Designing a minibinder against the mitochondrial 10 kDa heat shock protein

A leucine on a beta strand, with valines and an arginine nearby, is the landmark of this site on the mitochondrial 10 kDa heat shock protein from leotiomyceta. All structures and binding effects here were predicted by a model, and experiments might show something different.

Target sequence: MSTTLKSIKSLAPLLDRVLVQRVKMEAKTASGIFLPESSRKELNEARVLAVGPGGLDKDGKRVACGVKVGDKVLIPQYGGSPIKVGDEEFSLFKDHDILAKINE

Starting binder, 78 residues: SEYGRRHERAMDEFVRVLQLRDEGRIDEALRRADRFLREARRAALADPGRAEPDIRYARLMRDVREELEEIRRAQAAQ

Modelled complex:
Amino acid sequence: MSTTLKSIKSLAPLLDRVLVQRVKMEAKTASGIFLPESSRKELNEARVLAVGPGGLDKDGKRVACGVKVGDKVLIPQYGGSPIKVGDEEFSLFKDHDILAKINE
Amino acid sequence: SEYGRRHERAMDEFVRVLQLRDEGRIDEALRRADRFLREARRAALADPGRAEPDIRYARLMRDVREELEEIRRAQAAQ
């Protein structure tokens, strides 16, 4: 299920949630034919755009997320909650579902 | 791909503005946001199809620019 928002200011991730956007692939072949979703190479790389304040451990102590705005990350092919803001689609992942930071 | 490269470049510029905001460098963030918006408009006038990533990110950047102006205004009122 995806949610559409009017403005990026309307979204502040809660707890350990992280807003990312996947790196886009070319939507067409060289001949101009659109590729079906199933035939595109999976883009597991994403950029972090917003980070929640962190989740709580079993003692109620705040645990900061492992990523920050600007990080390039590796995410699973599936999962996350899709969110559309304007014409762009983003994904909301829990911090622990993000697979890795990609060093640049 | 050209579209993917332009989209990633627009996203990186947007993220850079967000980083500057988070660092408290509000005037710098505003100057960078304004430059992005001017360049996006110029690109859209020249070739709107090629500039589609820039146009989409310009909408997001305008929201952040408004936030940055609010922050600057609040700082000036202190």

At the start, binder helix 1 lay across that leucine, target L49, and reached target Q21, V23, R47 and V69. Helix 3 met the target's D87, E88 and F90, along with S7 and K9. Each round mutated the reference, meaning the best binder so far.

1. G4L and D63Q were made in the starting design, where G4 only grazed target K24 and D63 hydrogen-bonded to target S7. Predicted affinity was lower, and the pair was dropped. The mutant could not be placed reliably on the target, so its contacts offered no explanation. Added bulk at position 4 or the lost charge at 63 could have been responsible.

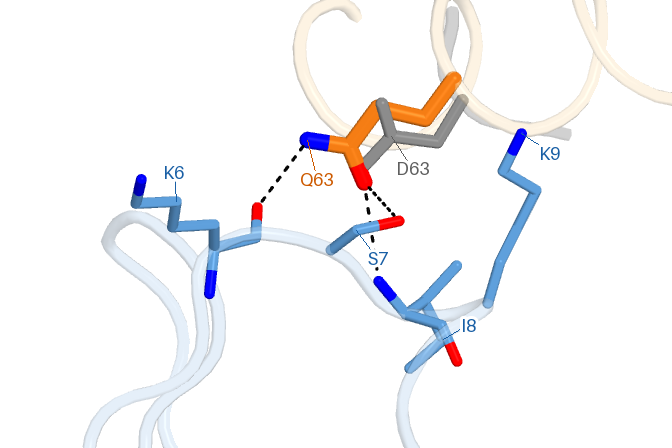
D63Q near target S7 and K9, with the old side chain in gray, the new one in orange and target residues in blue. Throughout, dashed lines are the polar contacts of just the one model drawn; the description keeps to bonds found in a majority of the models.

2. H7R replaced a helix 1 histidine that lay against target E88 and hydrogen-bonded to it. Predicted affinity came out higher, making this the reference. R7 hydrogen-bonded to the backbone of target R22 and V23 and rested on M25. Binder R56 gained a hydrogen bond to the target's D87 backbone, while Y57 and L60 lost touch with target E88 and V85, respectively. Arginine's length and hydrogen-bond donors probably let it reach backbone carbonyls that histidine could not.

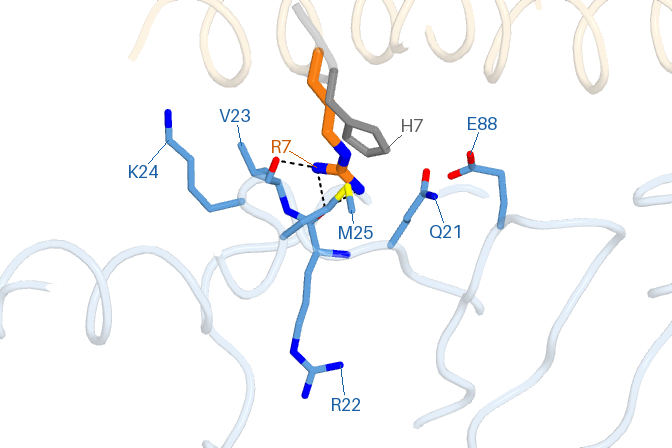
H7R with target R22, V23, M25 and E88.

3. E8W and Q19T both altered helix 1. E8 had touched target V23 and formed a salt bridge with K72, while Q19 leaned on target V69 and hydrogen-bonded to its backbone. The pair gave much lower predicted affinity and was discarded. No dependable binding mode emerged. Tryptophan cannot form a salt bridge and threonine has less reach than glutamine, so either mutation may have hurt.

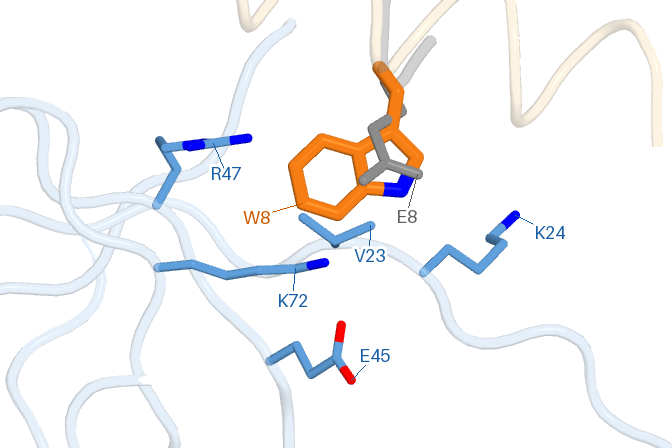
E8W with target V23, R47 and K72.

4. L18N changed the helix 1 leucine that sat against target L49. Predicted affinity was far lower, so leucine stayed. The model found no convincing placement for the mutant. Asparagine is shorter and polar, which suggests that the nonpolar contact between the leucines was an important anchor.

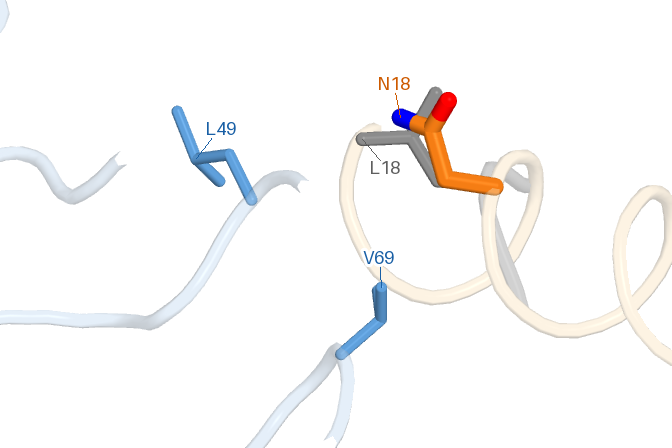
L18N beside target L49 and V69.

5. L60Y and V64F put aromatic rings on helix 3, where L60 contacted target E88 and F90, and V64 brushed target I8. The reference held, as predicted affinity was much lower. Y60 added contacts with target I8 and V85, including a hydrogen bond to the V85 backbone, but F64 found no consistent partner. Binder E8 switched its salt bridge from target K72 to K24, and R56 lost its bond to the target's D87 backbone. The rings may have shifted how the binder sat.

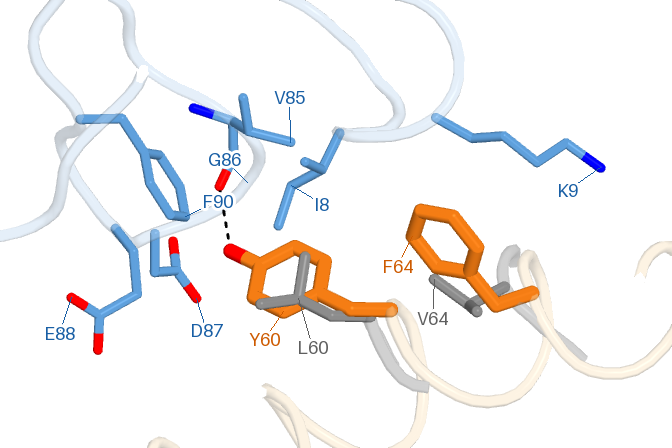
L60Y and V64F among target I8, V85, E88 and F90.

6. R7M replaced the arginine that bonded to the backbone of target R22 and V23 and touched M25. This left predicted affinity far lower, and R7 was retained. The complex had no well-defined arrangement. Methionine is long and flexible too, but its side chain donates no hydrogen bonds, so arginine's charged tip was probably what counted.

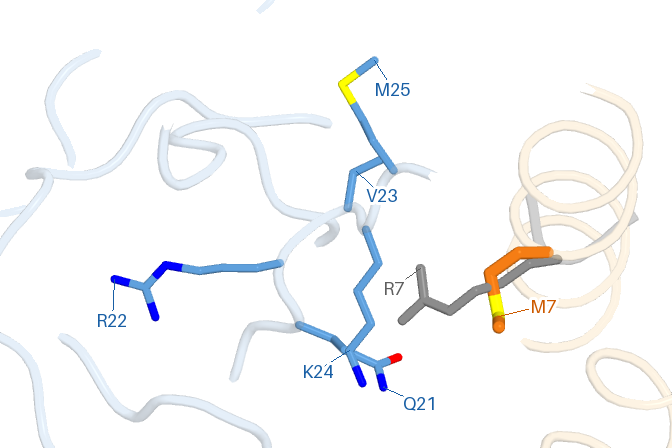
R7M beside target R22, V23 and M25.

7. D22A on helix 1 came with R32E on helix 2. D22 had scarcely reached target V69, and R32 had no regular contact with the target. Predicted affinity was higher, and both mutations entered the reference. A22 settled against V69, while E32 stayed off the interface. Binder V15 gained contact with target R47, and Q19 met target G70 but lost its hydrogen bond to V69. Alanine plausibly suited the valine better than a carboxylate did, although R32E may also have contributed.

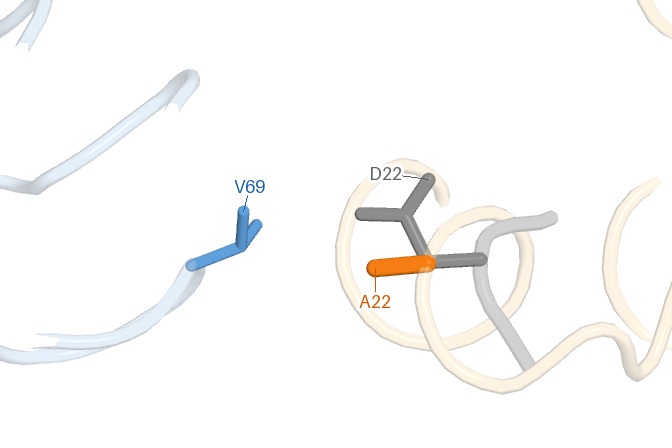
D22A next to target V69.

8. R7W and A22M replaced the arginine bonded to the target's R22 backbone and the alanine resting on target V69. With predicted affinity much lower, neither was kept. The binder's position was too uncertain to read contacts from. Losing the arginine would fit round 6, though methionine might also have crowded V69.

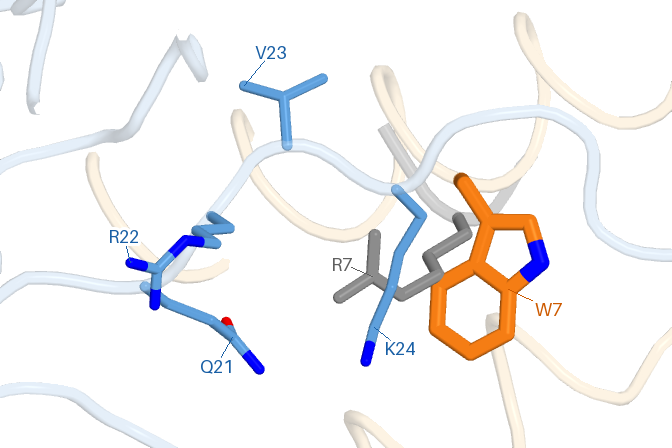
R7W with target Q21, R22, V23 and K24.

9. Y3E and L18Q changed a helix 1 tyrosine with no lasting target contact and the leucine on target L49. Predicted affinity fell far below that of the reference, which stood. No reliable complex was obtained. As in round 4, a polar amide facing L49 was a likely cause, but the effect of Y3E could not be separated out.

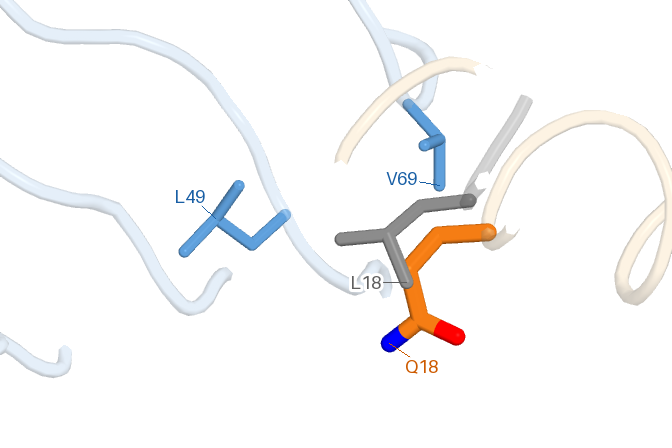
L18Q beside target L49 and V69.

10. D63E and E66R were made on helix 3, where D63 hydrogen-bonded to target S7 and E66 formed a salt bridge with target K9. The result was lower predicted affinity, and both were set aside. E63 kept the S7 bond, but R66 made no stable contact, and binder E67 lost touch with K9. Reversing a charge beside that lysine probably explained the drop.

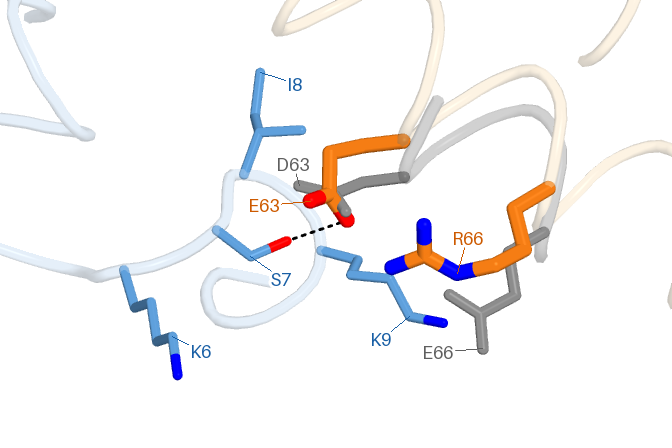
D63E and E66R near target S7 and K9.

11. D63E was next paired with V64L, altering the aspartate bonded to target S7 and the valine that skimmed target I8. Predicted affinity was much lower, leaving the reference in place. E63 touched S7 without a hydrogen bond, and L64 had no persistent partner. Binder A22 and Y57 also lost their close fit against target V69 and Q21, respectively. The longer side chains may have disturbed the seating of both helices.

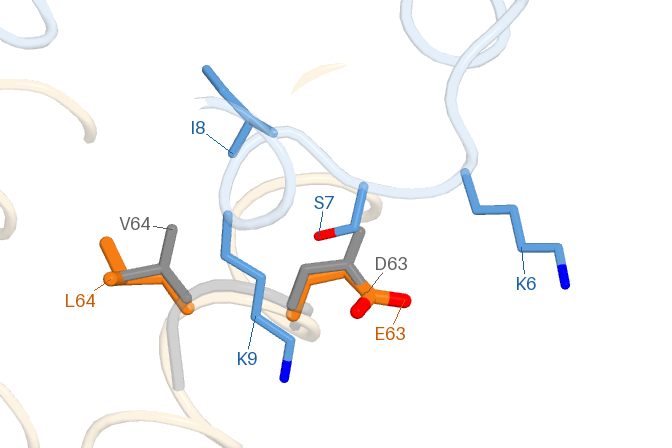
D63E and V64L near target S7 and I8.

12. Y3E and L60F combined a change outside the interface with one at the leucine lying on target E88 and F90. This design had lower predicted affinity and was not carried forward. F60 kept those contacts and added target V85, and binder R7 formed a salt bridge with E88. However, binder R56 lost its backbone bond to target D87, and Y57 and E67 no longer nestled against target Q21 and K9. As in round 5, a ring at 60 may have gained local contact at its neighbours' expense.

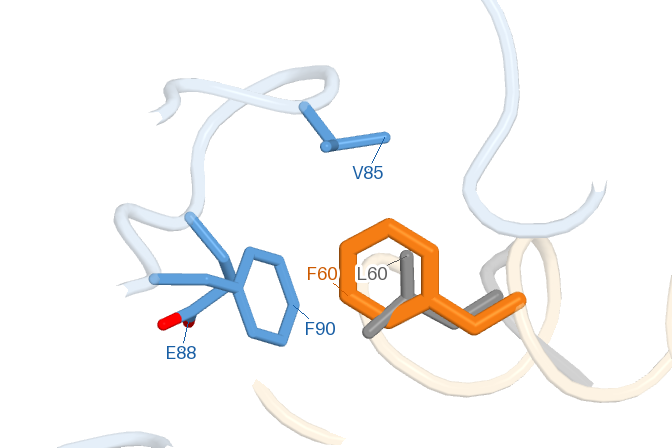
L60F among target V85, E88 and F90.

13. F14W and L18M altered the middle of helix 1, where F14 lightly touched target I8 and L18 met target L49. Predicted affinity ended up lower, so the reference was unchanged. W14 contacted target I8, L49 and F90 and hydrogen-bonded to Q21, while M18 stayed on L49. Yet binder D63 lost its bond to target S7, and Q19 and R56 eased away from target G70 and E88. The larger ring possibly acted as a wedge, though methionine may also have fitted less well.

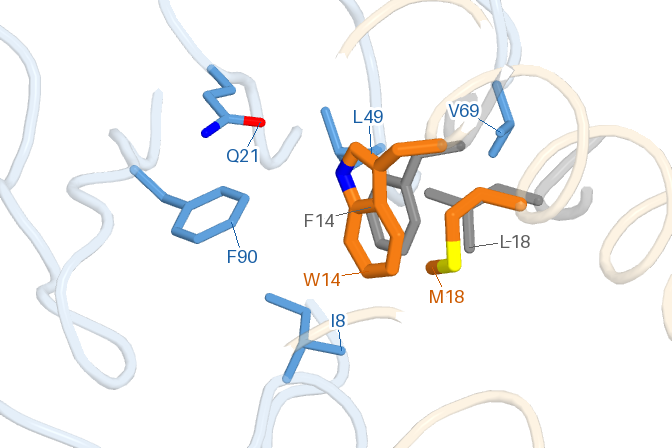
F14W and L18M with target I8, Q21, L49 and F90.

14. R7D and M11L replaced the arginine bonded to the target's R22 backbone and a methionine spanning target Q21, V23 and R47. Much lower predicted affinity ruled the pair out. D7 touched target K24 instead, and L11 missed V23. Binder S1 gained a backbone hydrogen bond with target E26, but R56 lost its bond to target D87 and came near the likewise positive K24. Aspartate cannot donate to backbone carbonyls, which probably accounted for part of the loss.

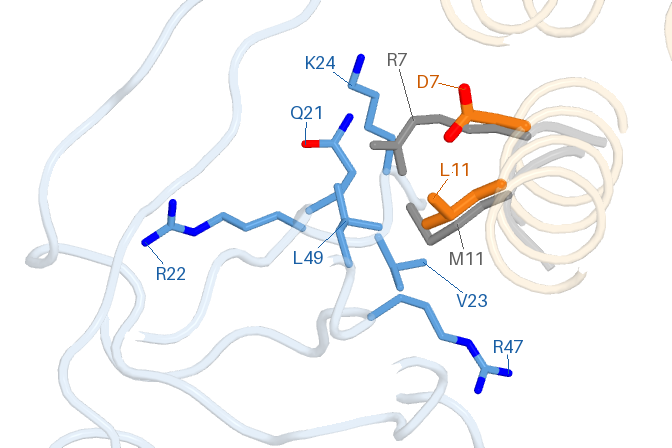
M11L and R7D with target Q21, R22, V23, K24 and R47.

15. M11I changed only the methionine lying across target Q21, V23 and R47. Predicted affinity was lower, and methionine remained. I11 touched the same residues, so those contacts alone did not explain the result. Binder Y57 shifted from target Q21 toward E88, hydrogen-bonding to it, and R56 no longer lay against E88. A flexible, unbranched chain may follow this surface better.

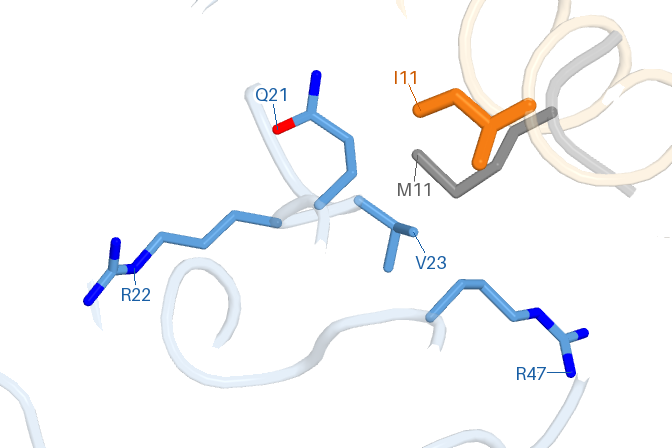
M11I against target Q21, V23 and R47.

16. Q19R and L45R introduced arginines on helices 1 and 2. Q19 had rested on target V69 and G70, whereas L45 had no sustained target contact. Together they gave higher predicted affinity and became the reference. R19 touched V69 and restored the hydrogen bond to its backbone, despite the like charge of target K68 nearby. R45 stayed off the interface. The recovered bond was a plausible reason, but neither mutation was tested alone.

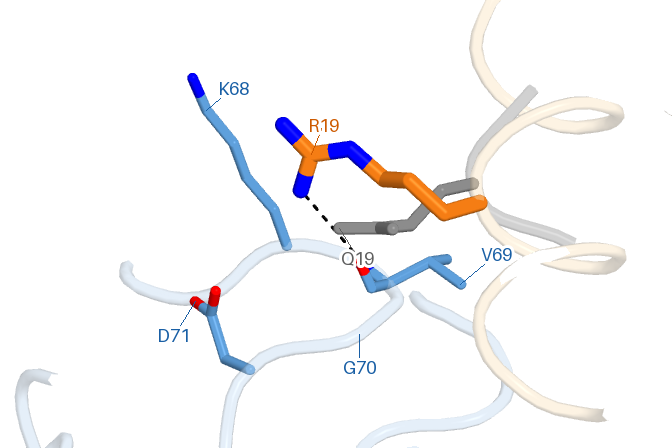
Q19R near target K68, V69 and G70.

17. E8V and E66W removed glutamates that had, respectively, touched target V23 and formed a salt bridge with target K9. Predicted affinity was far lower, and the pair was rejected. V8 hardly reached V23, while W66 lay against K9 and binder E67 lost its contact there. In line with round 10, giving up the K9 salt bridge was probably costly, though E8V may have shared the blame.

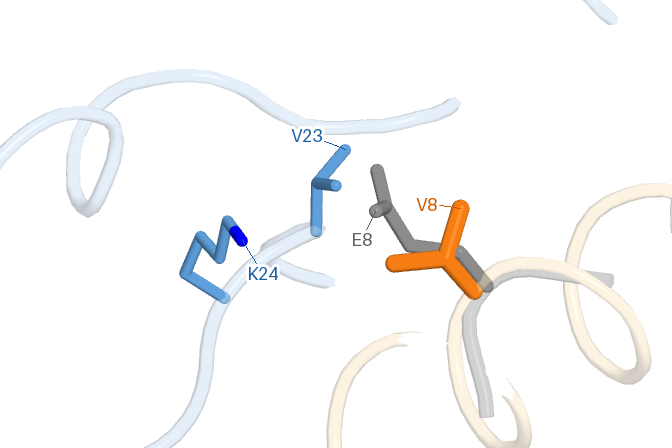
E8V beside target V23 and K24.

The best design overall came from round 16. It carried H7R, Q19R, D22A, R32E and L45R, and its predicted affinity was much higher than that of the starting binder, with a confidently modelled interface.

Final sequence: SEYGRRRERAMDEFVRVLRLRAEGRIDEALREADRFLREARRAARADPGRAEPDIRYARLMRDVREELEEIRRAQAAQ

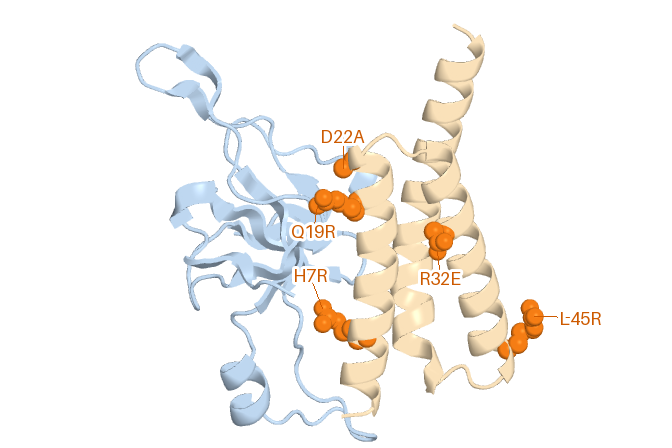
The final complex, with the target in pale blue, the binder in pale orange and side chains that differ from the start as orange spheres.

Against this target, the predictions favored a nonpolar stripe on binder helix 1: flexible M11 over target Q21, V23 and R47, F14 by I8, and V15 and L18 on L49. Long hydrogen-bond donors flanked it, with binder R7 reaching the target backbone at R22 and V23, and R19 reaching it at V69 beside the small A22. Single mutations supported R7, M11 and L18, whereas R19 and A22 each arrived with a helix 2 change. Charge pairs lined the edges, joining binder D12 to target R47, R56 to E88, R59 to D87 and E66 to K9. On helix 3, Y57 and D63 hydrogen-bonded to target Q21 and S7, and L60 covered target E88 and F90.

The predictions disfavored polar residues at binder position 18 and every replacement tried for R7 or M11. On the weaker evidence of paired mutations, they also disfavored removing the glutamates at 8 and 66 or enlarging positions 14, 60, 63 and 64, even when the bigger side chain touched more of the target.